# Reshaping a minibinder against a bacterial SGNH/GDSL hydrolase family protein

The target was a bacterial SGNH/GDSL hydrolase family protein, or possibly one domain of it: MMSGTLELFHRIADAPSAQARRYIVDYALEDRVRFRNVAFDEAEADWREHGGHTTPSLWDGTHLHQGAQAVMARLQAVVNLGRDDA

The starting design was a helical minibinder of 63 residues: KKSKKELRKELKKLKKKVKKAKKNGEKIDEDLVNQIALAKERFEREGMPPEFEDFLKEVKFIQ

This is the structural model for those sequences.
Amino acid sequence: MMSGTLELFHRIADAPSAQARRYIVDYALEDRVRFRNVAFDEAEADWREHGGHTTPSLWDGTHLHQGAQAVMARLQAVVNLGRDDA
Amino acid sequence: KKSKKELRKELKKLKKKVKKAKKNGEKIDEDLVNQIALAKERFEREGMPPEFEDFLKEVKFIQ
């Protein structure tokens, strides 16, 4: 079960970050995801506190999923749980 | 979900915010940068209009 808002730590001119953003748009997950741009000090600090080293990273409230593949895998699980939640 | 009409309205709002920030000598904040990035993904999905491409060039979109 997923609860709360997901946080995507990303960079604008970063192709893996764009891949994750596009996935979010394609699956209409914008309302489930809060975007955090790590070029900004506050977002970078939060990202680092979660152990972030790579963009994109997705914080699900418990774990930080780093890298476009891990991020999209976690988002896929969110999509699947949403369908079951009907 | 947004129609092309709603996306164009969003672009106008983003243009106003950037113009106001430039006029005041202010930095573009994180929320505005993220809104522009999200709009970019939506327009790429729906077809990128020339006016949005011009906008991205003008703002020298940052990371």
């Amino acid at each position: 079960m997923m609860s709360g808002t997901l946080e995507l730590f990303h960079r604008i001119a970063d192709a893996p970050s764009a891949q994750a953003r596009r996935y979010i748009v394609d699956y209409a997950l914008e309302d489930r995801v809060r975007f955090r741009n790590v070029a900004f000090d506050e977002a970078e600090a939060d990202w680092r506190e979660h152990g972030g080293h790579t963009t994109p990273s997705l914080w699900d409230g418990t774990h930080l999923h780093q890298g476009a593949q891990a991020v999209m895998a976690r988002l896929q699980a969110v999509v699947n749980l949403g369908r079951d939640d009907a | 979900k947004k129609s092309k009409k709603e996306l164009r309205k969003e672009l106008k709002k983003l243009k106003k915010k950037v113009k106001k920030a430039k006029k005041n000598g202010e930095k573009i904040d994180e929320d505005l940068v993220n809104q522009i990035a999200l709009a970019k993904e939506r327009f790429e999905r729906e077809g990128m209009p020339p006016e949005f491409e011009d906008f991205l060039k003008e703002v020298k979109f940052i990371q």

All structures and binding outcomes described here were computed, not measured.

The binder's second helix supplied most of the interface. At its start, binder Glu30 formed a salt bridge with target Arg36, hydrogen-bonded to the backbone of target Asn37 and rested against target Phe40. Binder Val33 covered target Ile12 and Phe40, while binder Asn34 hydrogen-bonded to target His10 and the backbone of target Phe35.

Further along, binder Leu38 lay against the target's Phe35 and Glu30. The binder's Glu41, Arg42 and Arg45 then formed salt bridges with the target's Arg21, Glu30 and Asp26, respectively.

Every mutation below was in the binder, and each mutant was built from and compared with the baseline, the best design up to that point.

## The start of helix 2 and the target's strands

Under Asp29Ser+Asn34Glu, interaction with the target was predicted to be strongly disfavoured. The mutant could not be placed reliably, so only the old contacts offered clues. Binder Asp29 had merely grazed target Phe40, but binder Asn34 had bonded to the target's strands. Glutamate is longer and lacks asparagine's hydrogen-bond donor, so it may have fitted poorly there.

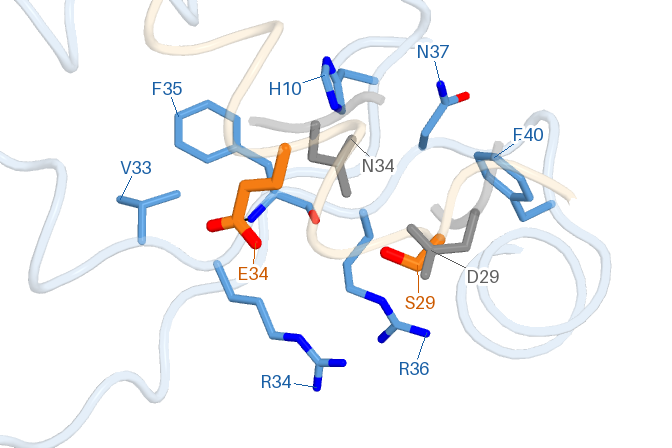
Asn34Glu and Asp29Ser, with old side chains in gray, new ones in orange, and target residues including His10, Phe35 and Phe40 in blue. These views use one predicted model apiece and draw its polar contacts as dashes; the text counts only contacts that most of the models share.

With Glu30Phe+Asn34Leu, predicted binding came out far weaker than for the baseline. No dependable complex emerged. Neither hydrophobic side chain could supply the original bonds to target His10, Arg36 or the strand backbone, and covering polar groups without giving them partners is generally costly.

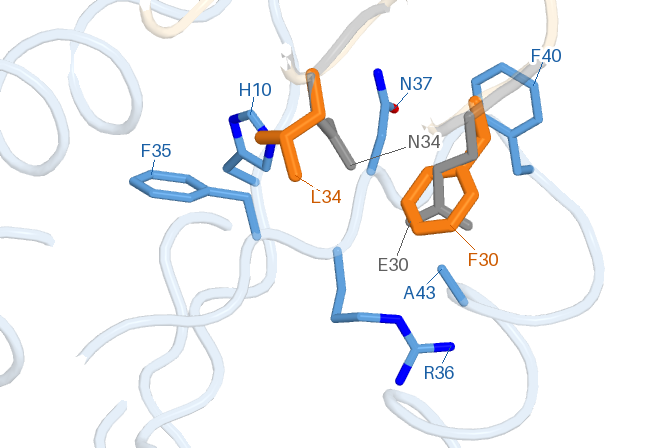
Glu30Phe+Asn34Leu, laid onto the baseline's pose near target His10, Phe35, Arg36 and Asn37.

Against the target, Glu30Met+Leu38Phe+Glu41Ala+Arg42Trp was modelled as a much worse binder than the baseline. Its placement was uncertain. It removed the charged partners of target Arg36, Arg21 and Glu30 while adding bulky rings, and either change could have contributed.

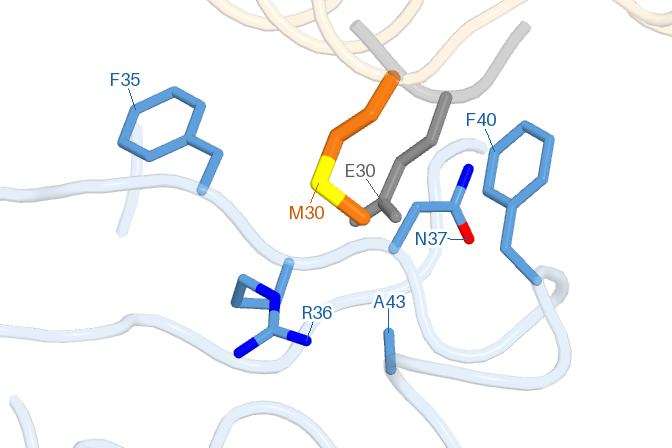
Glu30Met beside target Arg36, Asn37 and Phe40.

## Along the binding face of helix 2

According to the structural model, Ala37Leu+Glu41Lys sharply decreased binding. The new contacts were unresolved, but lysine put a positive charge where glutamate had paired with target Arg21, suggesting repulsion. Leucine may also have crowded the space bordered by target His10, Ile12 and Arg21.

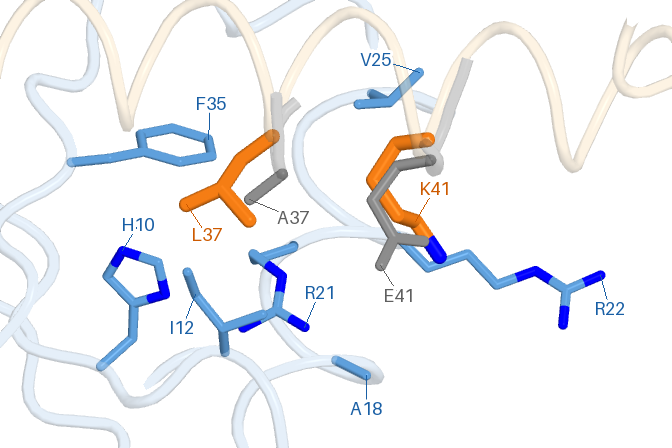
Glu41Lys and Ala37Leu near target His10, Ile12 and Arg21.

For the complex, Lys4Arg+Asn34Ser+Gln35Leu+Arg42Tyr was computed to be a strongly affinity-reducing change. It gave no trustworthy binding geometry. Binder Lys4 and Gln35 had made no lasting target contact, so the likelier causes were serine falling short of the target's strands or tyrosine replacing the charge that had paired with target Glu30.

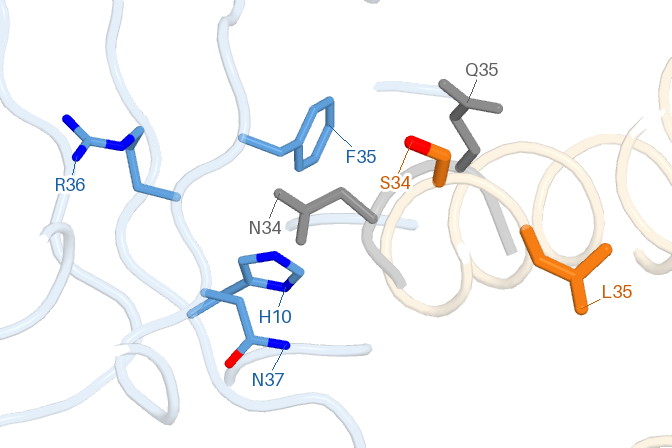
Asn34Ser and Gln35Leu, overlaid on the baseline's pose beside target His10 and Phe35.

Predicted binding after Asp29Glu+Glu30His+Asn34Glu+Arg45Glu was far worse than that of the baseline. The model found no convincing fit. Histidine removed the negative charge facing target Arg36, binder Asn34 was replaced again, and binder Glu45 would probably have repelled target Asp26.

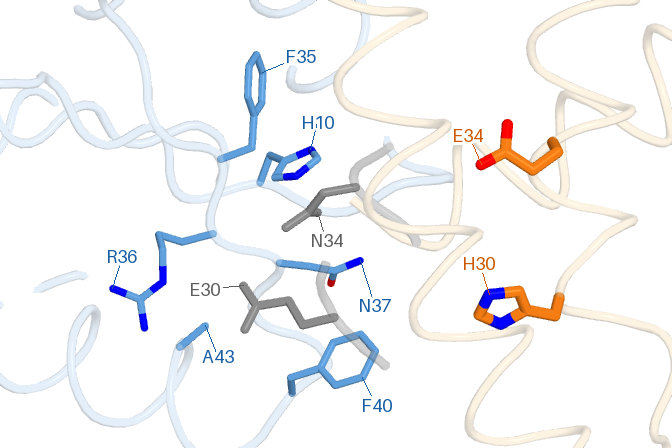
Glu30His and Asn34Glu, laid onto the baseline's pose near target His10, Arg36 and Asn37.

## The end of helix 2 and the target's helix

Under Glu30Trp+Glu41Trp+Arg42Met+Arg45Val, interaction was expected to be heavily disfavoured. How this mutant would sit remained unclear. Every salt-bridging residue of the starting interface had become hydrophobic, probably a poor match for such a charged site.

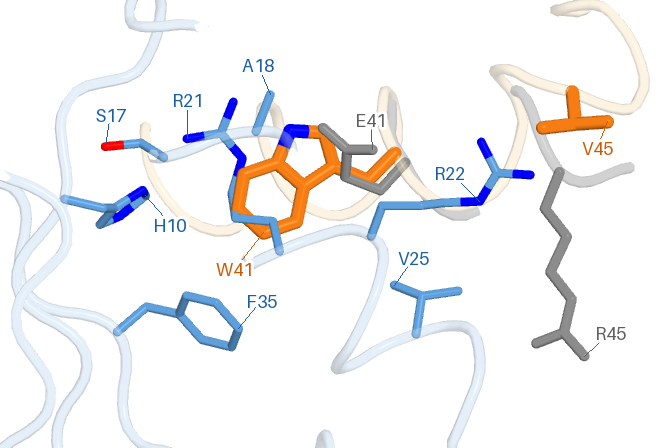
Glu41Trp and Arg45Val, overlaid on the baseline's pose by target Arg21, Arg22 and Val25.

With Glu41Ala+Arg42Gln, computed binding came out stronger, and this mutant became the baseline. Binder Ala41 still lay against target Arg21, and binder Gln42 against target Val25. The salt bridges at these positions disappeared, as did the one between binder Arg45 and target Asp26. Exposed salt bridges often contribute little because water competes for the charges, so shorter side chains that preserved the packing may have served better. Glu41Ala had also appeared in an earlier losing mutant, which showed why a combination cannot condemn each of its parts.

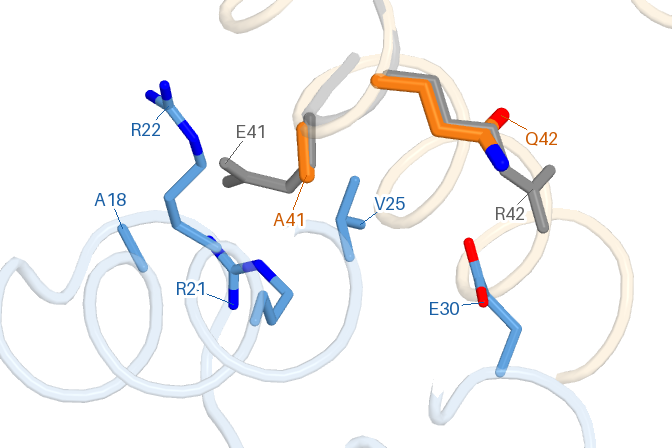
Glu41Ala+Arg42Gln beside target Arg21, Val25 and Glu30.

## The rim, the loops and the supporting helices

Arg45Asn+Phe61His+Ile62Arg+Gln63Ala was predicted to be a worse binder of the target than the new baseline. Binder Asn45 hydrogen-bonded to target Arg22 and Asp26, but gave up arginine's packing and backbone bond with target Val25. The binder's tail lost its packing against target Ile12 and its hydrogen bond to target Asn37. The new polar contacts apparently did not repay these losses.

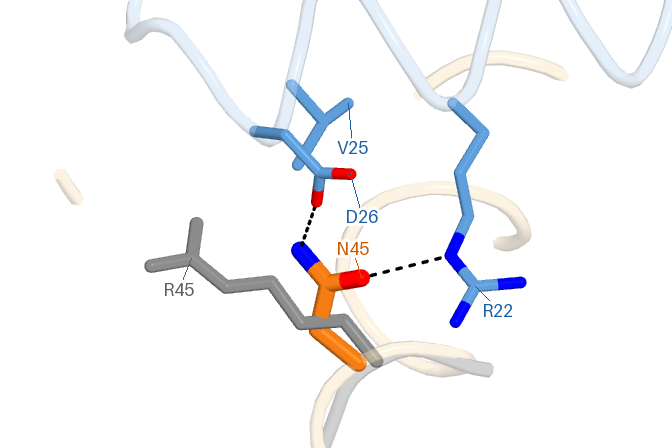
Arg45Asn with target Arg22, Val25 and Asp26.

According to the model, Lys1Arg+Ala21Val+Ile28Pro+Glu53Met increased binding, and all four mutations were carried forward. Among the new residues, only Pro28 even brushed the target, at Phe40. Elsewhere, binder Glu30, Ala37 and Ala41 gained packing against target Asn37, Arg21 and Val25, respectively, while binder Arg45 lost its bond to the target backbone. The benefit may have come indirectly, through a different seating of helix 2.

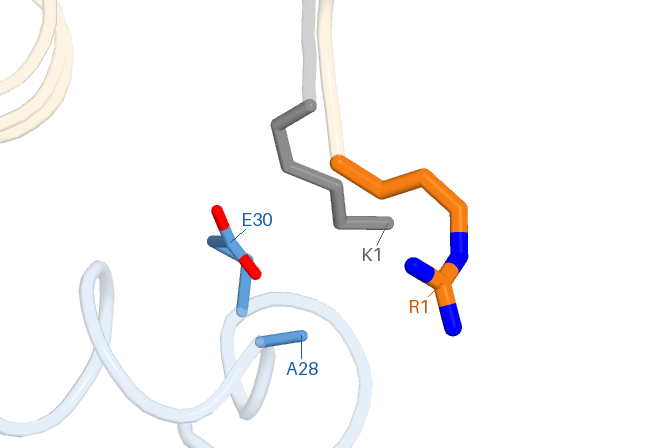
Lys1Arg with target Ala28 and Glu30.

In the modelled complex, Arg1Phe+Glu30Lys+Leu38Tyr+Glu44Arg was a severely affinity-reducing change. No reliable arrangement was found. The charge reversals would have set binder Lys30 near target Arg36 and binder Arg44 near target Arg22, and tyrosine may have been too large beside target Phe35.

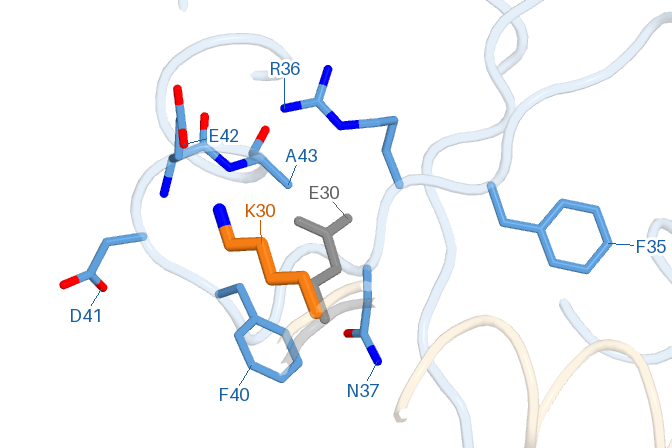
Glu30Lys, laid onto the baseline's pose near target Arg36, Asn37 and Phe40.

Computed binding after Glu10Leu+Pro28Phe+Pro49Thr+Lys60Pro was better than that of the baseline, which this mutant replaced. Binder Phe28 only skimmed target Phe40, as proline had, and the other new residues made no persistent contact. Binder Ile62, however, now nestled against target Ile12, perhaps because the nearby Pro60 restrained the tail.

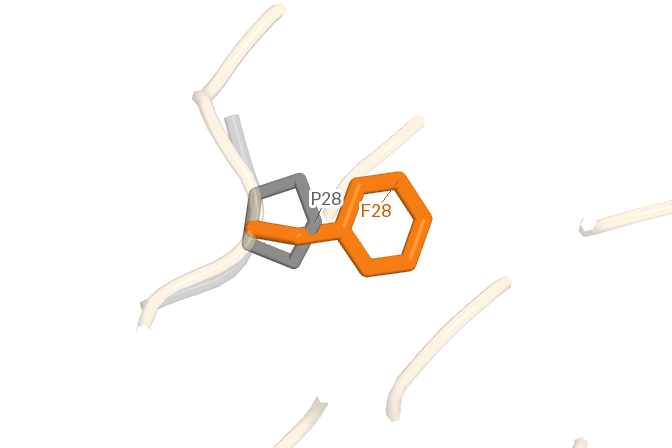
Pro28Phe, with no target residue close enough to be drawn.

## Around target Arg21 and the binder's loops

Under Ala41Lys+Glu44Asp, interaction was predicted to be strongly disfavoured. The mutant lacked a credible docked position. Binder Glu44 had only lightly touched target Arg22, so the more plausible problem was a long, positive lysine facing target Arg21, as in the earlier Glu41Lys mutation.

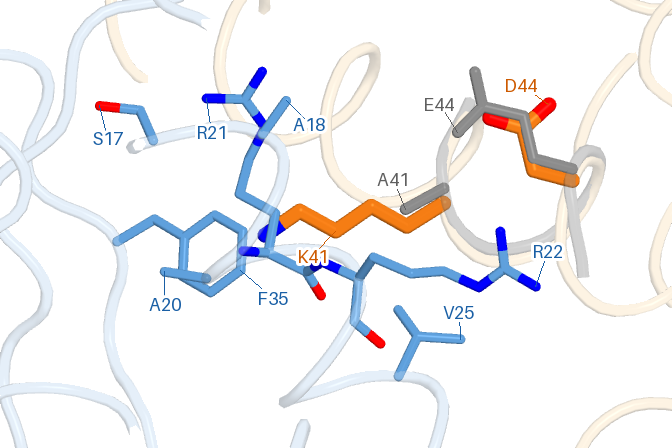
Ala41Lys+Glu44Asp, overlaid on the baseline's pose by target Arg21, Arg22 and Val25.

With Phe28Pro+Phe61Gly, modelled binding came out far stronger, making this the next baseline. Binder Pro28 kept a glancing contact with target Phe40, and binder Gly61 lost phenylalanine's faint touch on target Ile12. Binder Val33 and Ala37 gained packing against target Asn37 and Phe35, respectively. Yet binder Glu30 lost some packing, and binder Lys40 approached the like-charged target Arg21. These mixed changes did not explain so large a gain.

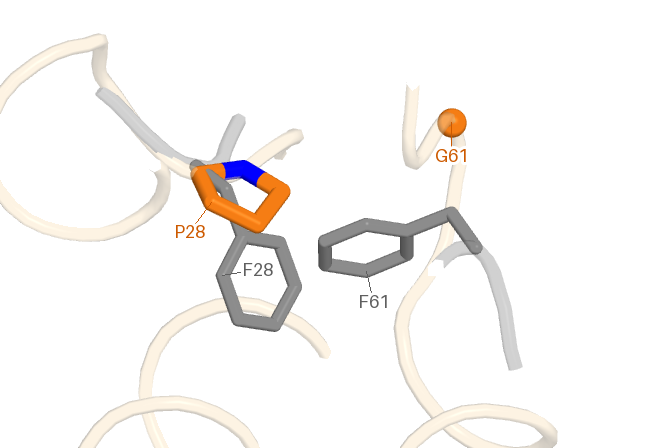
Phe28Pro+Phe61Gly, with no target residue near enough to be shown.

Regarding the target, Val18Ala+Asp29Ser+Ala41Ile+Phe52Ile was computed to be a far worse binder than the baseline. Binder Ile41 reached target Arg22 as well as Arg21 and Val25. Binder Glu30 recovered its packing and binder Arg45 its salt bridge, but binder Val33 and Ala37 lost their recent gains. The branched isoleucine may have shifted the helix, or shrinking binder Val18 and Phe52, away from the interface, may have loosened the fold.

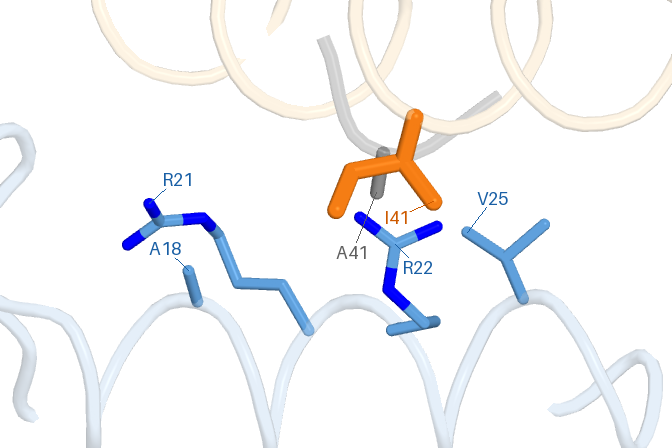
Ala41Ile among target Ala18, Arg21, Arg22 and Val25.

According to the structural model, Glu30Gln+Leu38Glu+Ala41Thr+Arg45Ala greatly decreased binding. The bound orientation was left in doubt. Glutamine could not keep the salt bridge to target Arg36, and binder Glu38 would have brought a negative charge toward target Phe35 and Glu30. Threonine added branching beside target Arg21, while alanine could not reproduce arginine's bond to the backbone of target Val25.

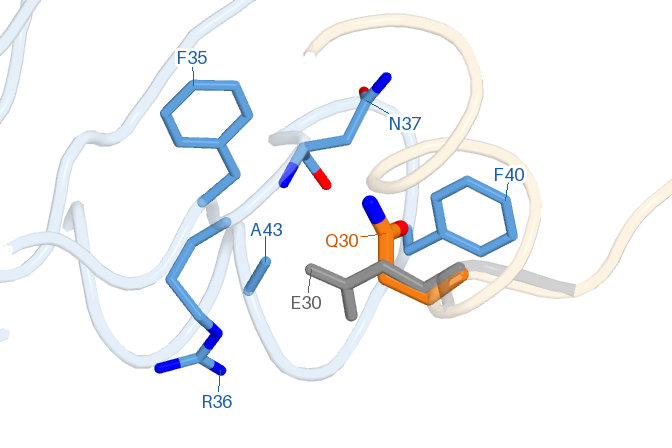
Glu30Gln, laid onto the baseline's pose near target Arg36, Asn37 and Phe40.

For the complex, Pro28Ile+Gly47Asn+Pro50Glu+Gly61Lys was predicted to be an affinity-reducing change. The contacts gave no explanation: binder Ile28 still grazed target Phe40, and the others made no stable contact. Replacing prolines and glycines may have altered the backbone shapes the binder preferred.

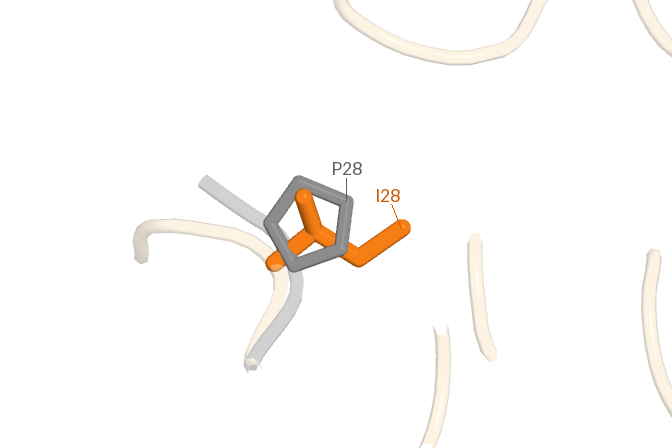
Pro28Ile, with no target residue within drawing range.

## The interface as a whole

The best design overall was the one produced by Phe28Pro+Phe61Gly: RKSKKELRKLLKKLKKKVKKVKKNGEKPDEDLVNQIALAKAQFEREGMTPEFMDFLKEVPGIQ

It had a confidently modelled interface and was predicted to bind far better than the starting design. It differed from that design by Lys1Arg+Glu10Leu+Ala21Val+Ile28Pro+Glu41Ala+Arg42Gln+Pro49Thr+Glu53Met+Lys60Pro+Phe61Gly.

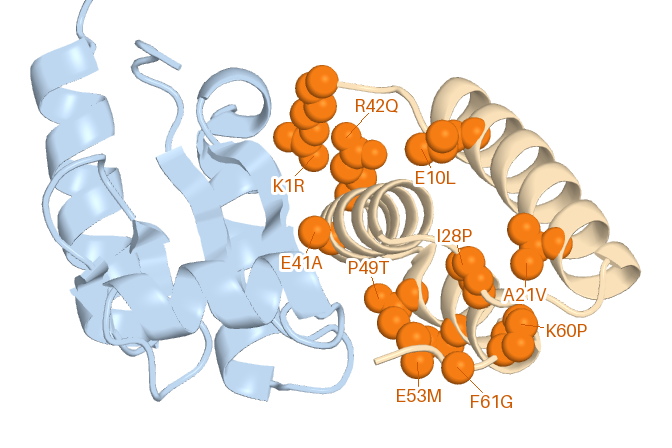
The final complex, with the target in pale blue, the binder in pale orange, and side chains that differ from the start as orange spheres.

At the target's strands, the predictions favoured matched polar side chains: binder Glu30 for target Arg36 and the Asn37 backbone, and binder Asn34 for target His10 and the Phe35 backbone. Every mutant that replaced either fared far worse, although none changed them alone. Around them, the binder's modest hydrophobic residues Val33, Ala37, Leu38 and Ile62 covered target Ile12, Phe35 and Phe40, and binder Gln63 bonded backbone to backbone with target Ile12.

Facing target Arg21, Arg22 and Val25, the predictions favoured a small Ala41 together with a neutral Gln42 on the binder, with its long Arg45 retained. In the binder's loops they favoured Pro28 combined with Gly61, though neither engaged the target closely. With the caution that mutations always came in groups, they argued against lysine or bulky and branched residues at binder position 41, aromatic or acidic replacements for binder Leu38, and trading the polar anchors at the target's strands for hydrophobic bulk.